# Reading mutations in a nanobody against an FMN reductase-like protein

The target is a bacterial NADPH-dependent FMN reductase-like domain-containing protein.

Target sequence: MKKKVVGICGSTRKNETDFAVQHALKILGEEYDCETFYYTVRGKKINPCIHCNQCIKKELTYCPLYEDDDMMPLYEKVFNADVIILGSPVFGMGMTPQLSAVLSRFRPNYILIRDNPNAFYDKLGAAIAVGGTRNGGQEIAITSMHGFFHTNGIIPIGASLGIYAGASIWSQDKTPFDETVDPQCIKNLEVLTRKVGETLKLISK

Starting nanobody, numbered sequentially along the chain: DVQLVESGGGLVQPGGSLRLSCAASESILGESAMAWYRQGPGEQRELVAVITPKGRTFYADSVKGRFTISRDNAKNMVYLLMSNLRPEDTAVYYCNRYWREPWGQGTQVTVSS

The two are predicted to dock like this:
């Protein structure tokens, strides 16, 4: 049975973050035989959670307040995923507001986990942050994305030497990606991604 | 506990059509999104189609344009009309509230080549 990977890109532009998330998906798809799904916030209507608790009160695994926005296709992809890749440009030392809105809309995960405490037990997570400067807050954005993993019991994947908690990318906001990114950032992304793939093999028996 | 009973499966030739039915409790249809799922041999259960209380529909890319989900609130029924069936559509089909346990027995659809 193929493992499933969802990549969520928090960039409102088609740029280096978009490439980085899709590059990770390509490696997992081609080298680890994963079924991949790419989701971008670009062009989507996603309302942030307002903490009304209607999903919990009605015991629903989706937000009933905004059932007509673009979150509905994403819930199932996350619920069924074996791997969740989050990617965001750095906005004010954190993830984009758009990605934060998406992540906030998973408040109904409470119902899923209440009904099955192991629903997220085997899920892996990895984070990618893209900044316009070499030390532009990428690690702080990565840490904020890890908050989503921890809250849901998802296993965050890091690596050693120059990677640590996730893939920190320096872009300069130029395209194509290969003209503007420190080559070491691409290598580090690939090492992190292959660590995810090898970890999948270890836990899948 | 919510009871959901799927029916309408069977053996069909490629290119054929079937309509699946799901009988659900009255309170569930009016208050939650309902969905059809399928599980092939040795595969994970996957989402096929969703219909919300307001009637908005979503489809998996693999079935878009071929399958239609609908509901009849007066009869407490949810339907899946499947057309232009392919061998890859062979699976046990389940109806449920959107990603809620427990799952019913399902109904087998077999598309023979």
């Amino acid at each position: 049975m193929k493992k499933k990977v969802v990549g969520i890109c928090g960039s409102t532009r088609k740029n280096e973050t978009d490439f980085a998330v899709q590059h990770a998906l390509k490696i997992l798809g081609e080298e680890y035989d994963c079924e991949t799904f790419y989701y971008t916030v670009r062009g989507k209507k996603i309302n942030p959670c307002i903490h009304c608790n209607q999903c919990i009160k009605k015991e629903l695994t989706y937000c009933p307040l905004y059932e007509d926005d673009d979150m509905m296709p994403l819930y199932e992809k996350v619920f069924n995923a074996d791997v969740i890749i989050l990617g965001s440009p750095v906005f004010g030392m954190g993830m984009t507001p758009q990605l934060s809105a998406v992540l906030s809309r998973f408040r109904p995960n409470y119902i899923l986990i209440r009904d099955n405490p192991n629903a997220f037990y085997d899920k892996l997570g990895a984070a990618i942050a893209v900044g316009g400067t070499r030390n532009g807050g990428q690690e702080i954005a990565i840490t904020s994305m890890h908050g989503f993993f921890h809250t849901n019991g998802i296993i965050p994947i890091g690596a050693s030497l120059g990677i640590y908690a996730g893939a920190s990318i320096w872009s300069q906001d130029k395209t194509p990606f290969d003209e503007t990114v420190d080559p070491q950032c691409i290598k580090n992304l690939e090492v992190l991604t292959r660590k995810v793939g090898e970890t999948l093999k270890l836990i899948s028996k | 506990d919510v009871q959901l009973v799927e029916s309408g499966g069977g053996l069909v030739q490629p290119g054929g059509s079937l309509r699946l039915s799901c009988a659900a409790s009255e309170s569930i249809l009016g208050e939650s999104a309902m969905a059809w799922y399928r599980q092939g041999p040795g595969e994970q259960r996957e989402l096929v189609a969703v219909i919300t209380p307001k009637g908005r529909t979503f489809y998996a890319d693999s079935v878009k344009g071929r399958f239609t989900i609908s509901r009849d609130n007066a009869k407490n029924m949810v339907y899946l009309l499947m057309s232009n069936l392919r061998p890859e559509d062979t699976a046990v089909y389940y109806c449920n509230r959107y990603w809620r346990e427990p799952w019913g027995q399902g109904t087998q659809v077999t598309v023979s080549s």

Every structure and effect described here comes from a computed prediction of the interface, not from a measurement.

## Trial 1: R100Y

Problem: The nanobody's Arg100, in CDR3, forms salt bridges with the target's Glu59 and Asp115, rests against Thr61 and Ile111, and lies near the like-charged Arg114. Should R100Y be avoided?

Solution: Yes, predicted binding drops relative to the starting design, which remains the baseline. The variant has no reliable docked structure, but neutral tyrosine cannot form either salt bridge, a likely cause.

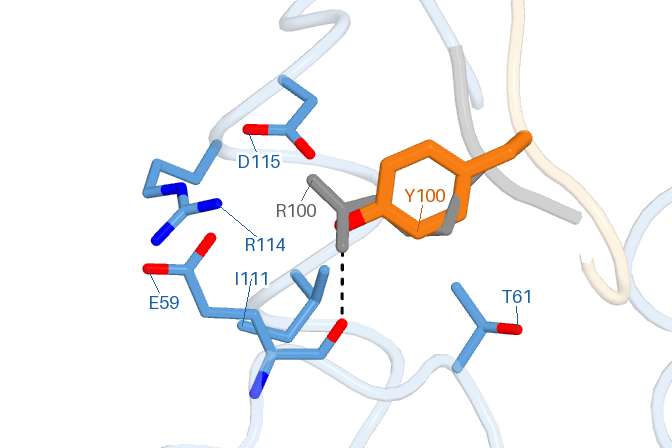
R100Y near the target's Glu59, Arg114 and Asp115, with the old side chain gray, the new one orange and target residues blue. Each close-up shows one of several predicted models, with close polar atoms joined by dashes; the text counts only contacts that most of the models share.

## Trial 2: S32R

Problem: Ser32, in CDR1, only grazes the target's Leu60 and Tyr62. After the S32R mutation, does predicted binding go down?

Solution: No, it stays about level, and the baseline is unchanged. Arginine settles against the target's Leu60, while some CDR2 contacts shift from Glu67 to Asp68. This position seems peripheral, with room for a long side chain but little reward for one.

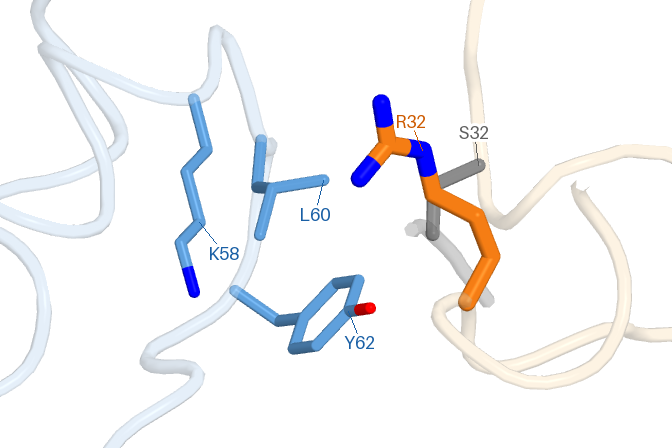
S32R beside the target's Lys58, Leu60 and Tyr62.

## Trial 3: Y98N

Problem: Tyr98, in CDR3, packs against the target's Tyr62, Met72 and Tyr75. It also hydrogen-bonds to the backbone of Met72 and Glu76, and through its own backbone to Thr61. Before Y98N goes on the order sheet, does it hurt binding?

Solution: Yes, predicted binding suffers badly, so Tyr98 stays. The model cannot place this variant with confidence. A short, polar amide is probably a poor substitute for a ring among these largely hydrophobic neighbors.

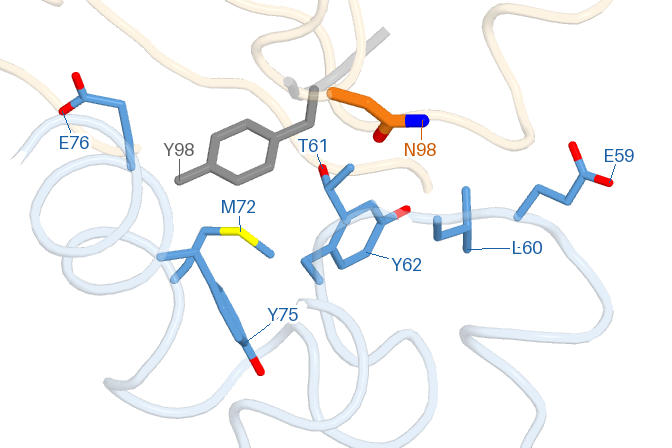
Y98N among the target's Thr61, Tyr62, Met72, Tyr75 and Glu76.

## Trial 4: Y98G

Problem: Glycine removes the whole side chain that Tyr98 lays against the target's Tyr62, Met72 and Tyr75. Should Y98G be avoided?

Solution: Yes, modelled binding falls, and the baseline stands. Again the binding mode is uncertain, and lost ring packing is the likely cause. Without dependable contacts, it is unclear why glycine costs less than asparagine.

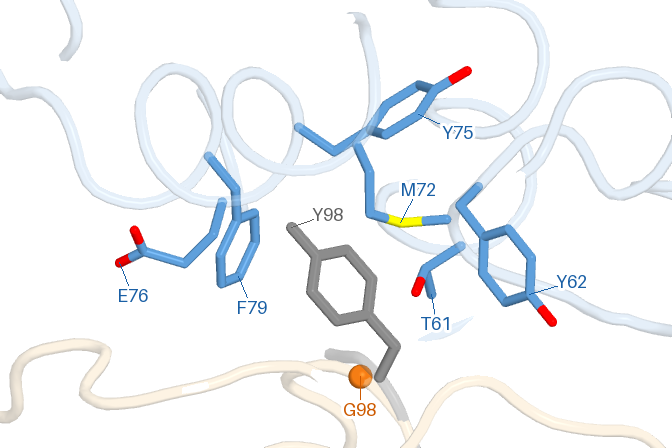
Y98G with the target's Tyr62, Met72, Tyr75 and Glu76.

## Trial 5: A33I

Problem: Ala33, in CDR1, packs against the target's Tyr62 and hydrogen-bonds to it through the nanobody backbone. After A33I, does predicted binding go down?

Solution: Yes, it goes down, and alanine is kept. No trustworthy complex emerges. A backbone hydrogen bond requires a close approach, which branched isoleucine may obstruct.

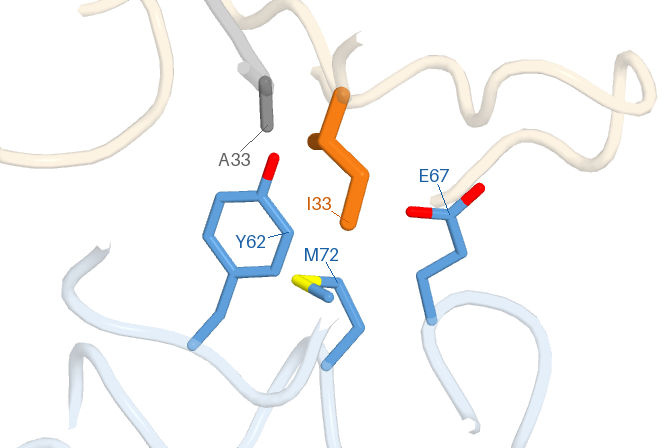
A33I near the target's Tyr62, Glu67 and Met72.

## Trial 6: F58N

Problem: Phe58, in CDR2, lies against Met72 and Pro73 on a target helix. Before F58N is ordered, does it hurt binding?

Solution: Yes, computed binding suffers, so the baseline holds. The variant's placement is uncertain, but methionine and proline offer a greasy surface that a small polar side chain would probably cover poorly.

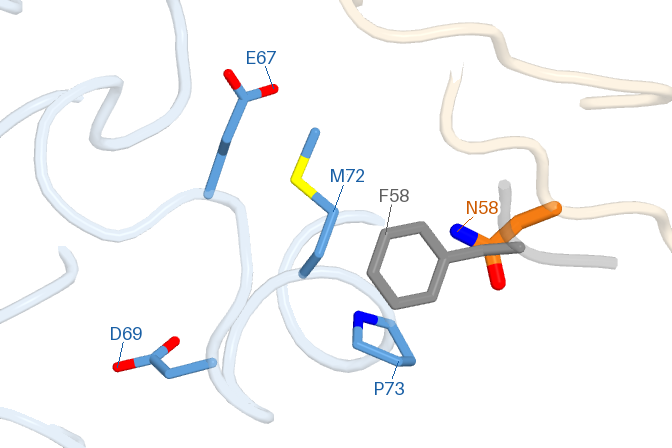
F58N beside the target's Met72 and Pro73.

## Trial 7: A33R

Problem: A long, charged side chain replaces the methyl group that Ala33 holds against the target's Tyr62. Should A33R be avoided?

Solution: Yes, predicted binding drops sharply, and the mutation is discarded. There is no dependable model of the complex. Crowding would fit both this result and isoleucine's, with arginine perhaps adding the cost of burying a charge.

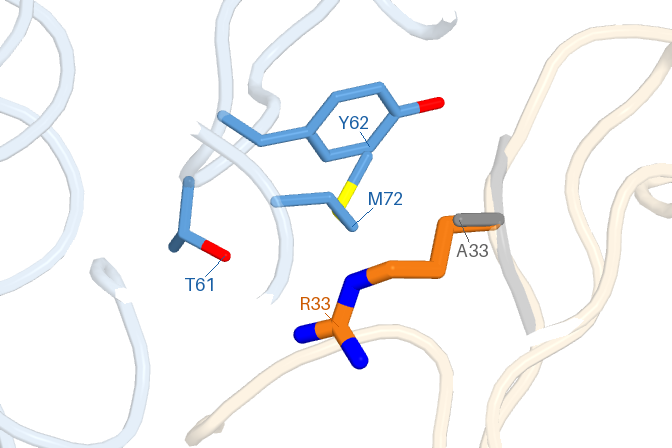
A33R laid onto the earlier design's pose, with the target's Thr61, Tyr62 and Met72.

## Trial 8: R100G

Problem: Glycine strips away the side chain with which Arg100 reaches the target's Glu59 and Asp115. After R100G, does predicted binding go down?

Solution: Yes, it declines, and Arg100 stays. This variant also lacks a convincing docked structure. Both a large and a tiny neutral residue fall short, suggesting that the positive charge matters despite the target's nearby Arg114.

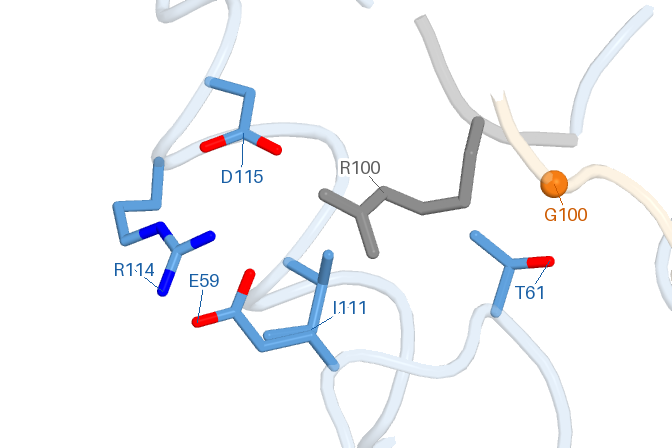
R100G near the target's Glu59, Thr61, Arg114 and Asp115.

## Trial 9: P53L

Problem: Pro53, in CDR2, rests against Glu67 in an acidic target loop. Before P53L goes on the order sheet, does it hurt binding?

Solution: No, it actually helps predicted binding, and this design becomes the baseline. Leu53 makes a backbone hydrogen bond to the target's Glu67, plausibly because it has the amide hydrogen that proline lacks. The nanobody's Thr52 and Lys54 move some contacts from Glu67 to Asp68, and its Val50 meets the target's Met72. Those same shifts accompanied the neutral S32R, so the new backbone bond is the likelier explanation.

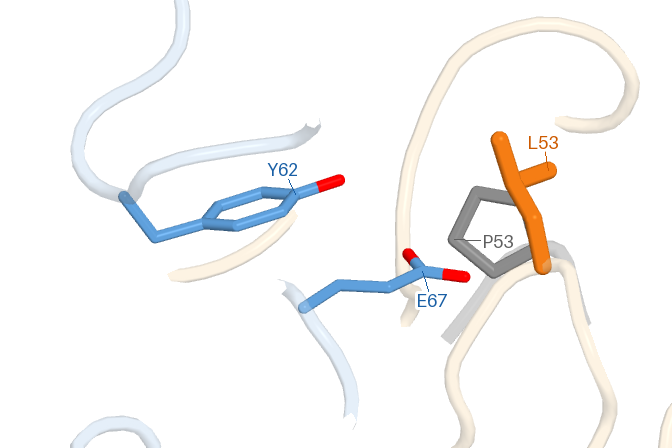
P53L beside the target's Tyr62 and Glu67.

## Trial 10: K54E

Problem: In the baseline carrying Leu53, the neighboring Lys54 packs against the target's Asp68 and makes a backbone hydrogen bond to Glu67. Should K54E be avoided?

Solution: Yes, modelled binding drops, so lysine remains. Glutamate still touches Asp68, but now sets one negative charge beside another, and the bond to Glu67 disappears. Repulsion probably outweighs a new contact between the nanobody's Trp99 and the target's Leu112.

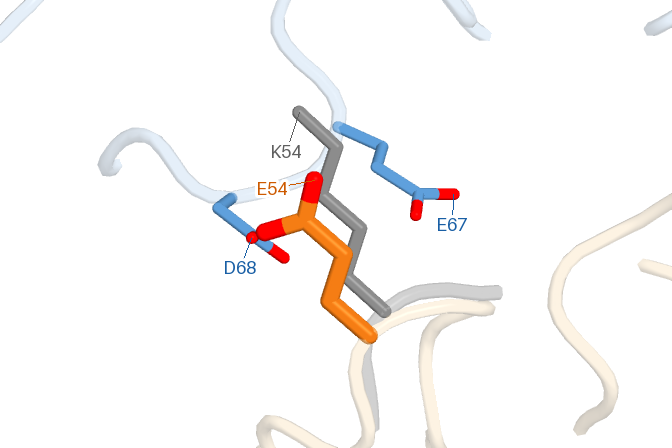
K54E facing the target's Glu67 and Asp68.

## Trial 11: F58R

Problem: Arginine replaces the Phe58 ring that covers the target's Met72 and Pro73, close to the acidic stretch from Glu67 to Asp70. After F58R, does predicted binding go down?

Solution: Yes, steeply, and the baseline is retained. The model finds no convincing way to dock the variant. Together with asparagine's result, this suggests that the position needs a hydrophobic face, whatever charges lie nearby.

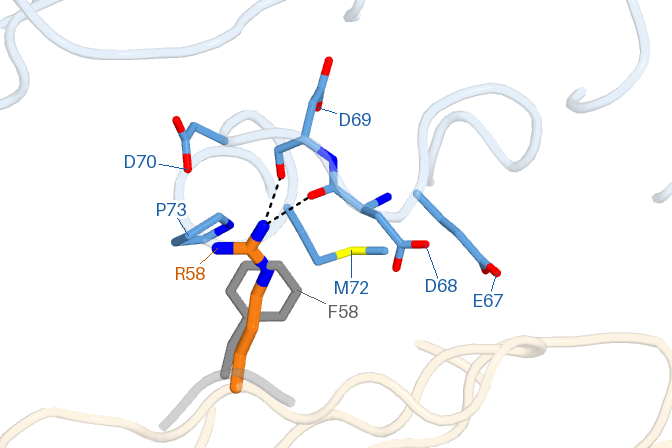
F58R with the target's Met72, Pro73 and the stretch from Glu67 to Asp70.

## Trial 12: L53I

Problem: Leu53 engages the target's Glu67 through a backbone hydrogen bond. Before L53I is ordered, does it hurt binding?

Solution: No, the predicted effect is essentially neutral, and leucine stays. Isoleucine preserves the bond and adds packing against Glu67 without a clear gain. That fits the idea that the backbone matters more here than side-chain shape.

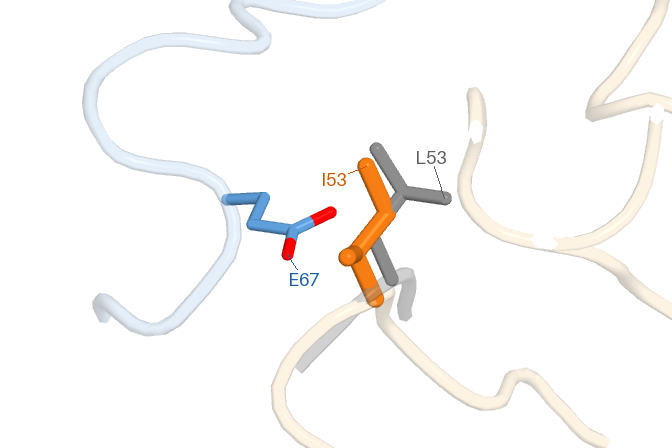
L53I next to the target's Glu67.

## Trial 13: Y98F

Problem: Tyr98 combines ring packing with hydrogen bonds to the backbone of the target's Met72 and Glu76, and phenylalanine lacks its hydroxyl. Should Y98F be avoided?

Solution: Not necessarily; computed binding is about the same, though the baseline keeps tyrosine. Those two hydrogen bonds vanish, while the packing against Tyr62, Met72 and Tyr75 and the backbone bond to Thr61 survive. Given the asparagine and glycine results, the ring appears to do most of the work.

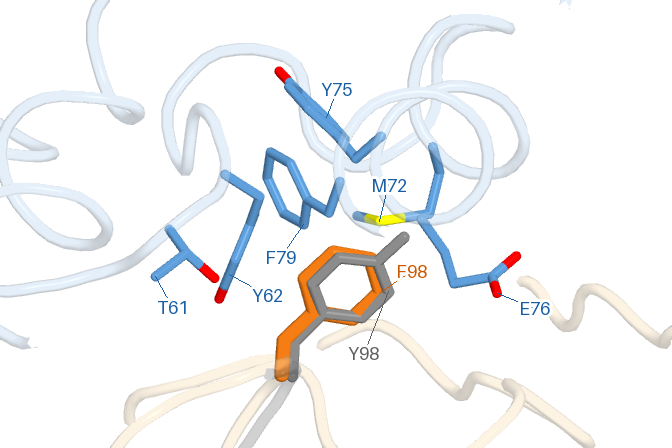
Y98F among the target's Thr61, Tyr62, Met72, Tyr75 and Glu76.

## Trial 14: W99L

Problem: Trp99, in CDR3, lies against the target's Glu76, Phe79 and Asn80. After W99L, does predicted binding go down?

Solution: No, it rises substantially instead, and the design with Leu53 and Leu99 becomes the baseline. Leucine contacts the target's Thr61, Tyr75 and Glu76, and the nanobody's Tyr98 gains packing against Glu76. Contacts from the nanobody's Arg45, Val50 and Arg100 to the target's Asn80, Met72 and Ile111, respectively, are lost. The smaller side chain may let CDR3 seat better against the helix, although the contacts alone do not explain so large a gain.

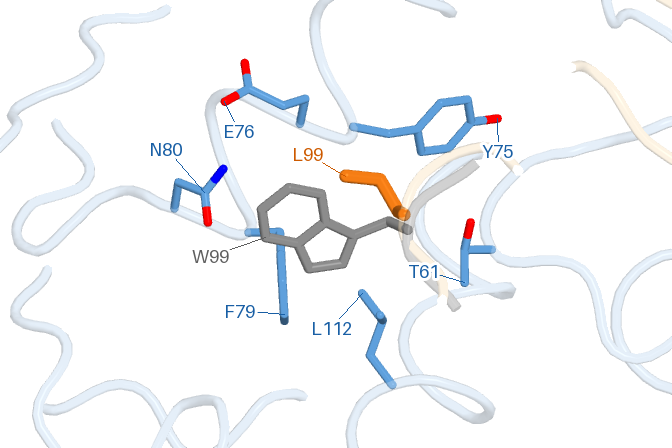
W99L with the target's Thr61, Tyr75, Glu76, Phe79 and Asn80.

## Trial 15: A33G

Problem: Ala33 still meets the target's Tyr62 with both its methyl group and its backbone. Before A33G goes on the order sheet, does it hurt binding?

Solution: Yes, predicted binding suffers, and alanine remains. Glycine keeps the hydrogen bond but loses the packing. The nanobody's Thr52 and Lys54 shift toward the target's Glu67, Arg56 loses its salt bridge to Asp70, and Arg100 regains one to Glu59. With larger and smaller residues both faring worse, the space seems to suit a single methyl group.

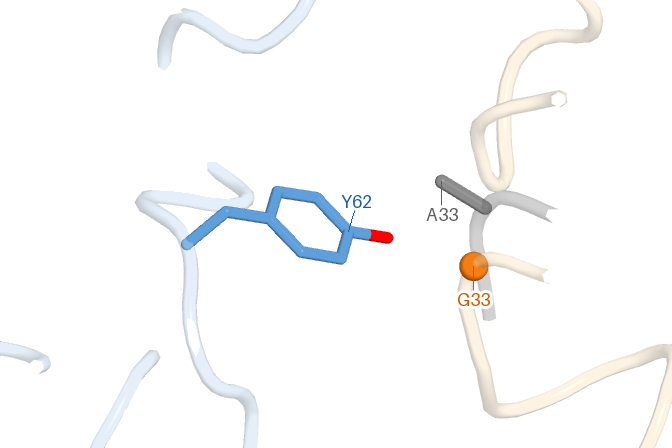
A33G against the target's Tyr62.

## What this target wants from a binder

The best design carries P53L and W99L. Its interface is modelled with confidence, and its predicted binding is far better than the starting design's.

Final sequence: DVQLVESGGGLVQPGGSLRLSCAASESILGESAMAWYRQGPGEQRELVAVITLKGRTFYADSVKGRFTISRDNAKNMVYLLMSNLRPEDTAVYYCNRYLREPWGQGTQVTVSS

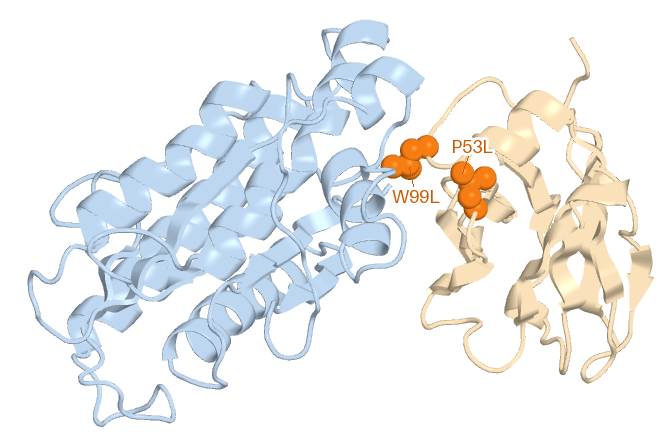
The whole final complex, with the target pale blue, the nanobody pale orange and the side chains that differ from the start as orange spheres.

The predictions favor a close hydrophobic fit around the target's Tyr62, Met72, Pro73 and Tyr75. On the nanobody, that means an aromatic ring at 98, with the hydroxyl optional, phenylalanine at 58, alanine at 33, and leucine rather than tryptophan at 99.

Around that core, they favor partners for the target's acidic residues: Arg100 near Glu59 and Asp115, Lys54 beside Asp68, and leucine or isoleucine at 53, whose backbone can bond to Glu67. Arg56 pairs with the target's Asp70 but is untested, while position 32 tolerates either serine or arginine.

The changes they disfavor are losing the ring at 98, putting a polar or charged residue at 58, enlarging or shrinking Ala33, removing the charge at 100, and placing an acid at 54.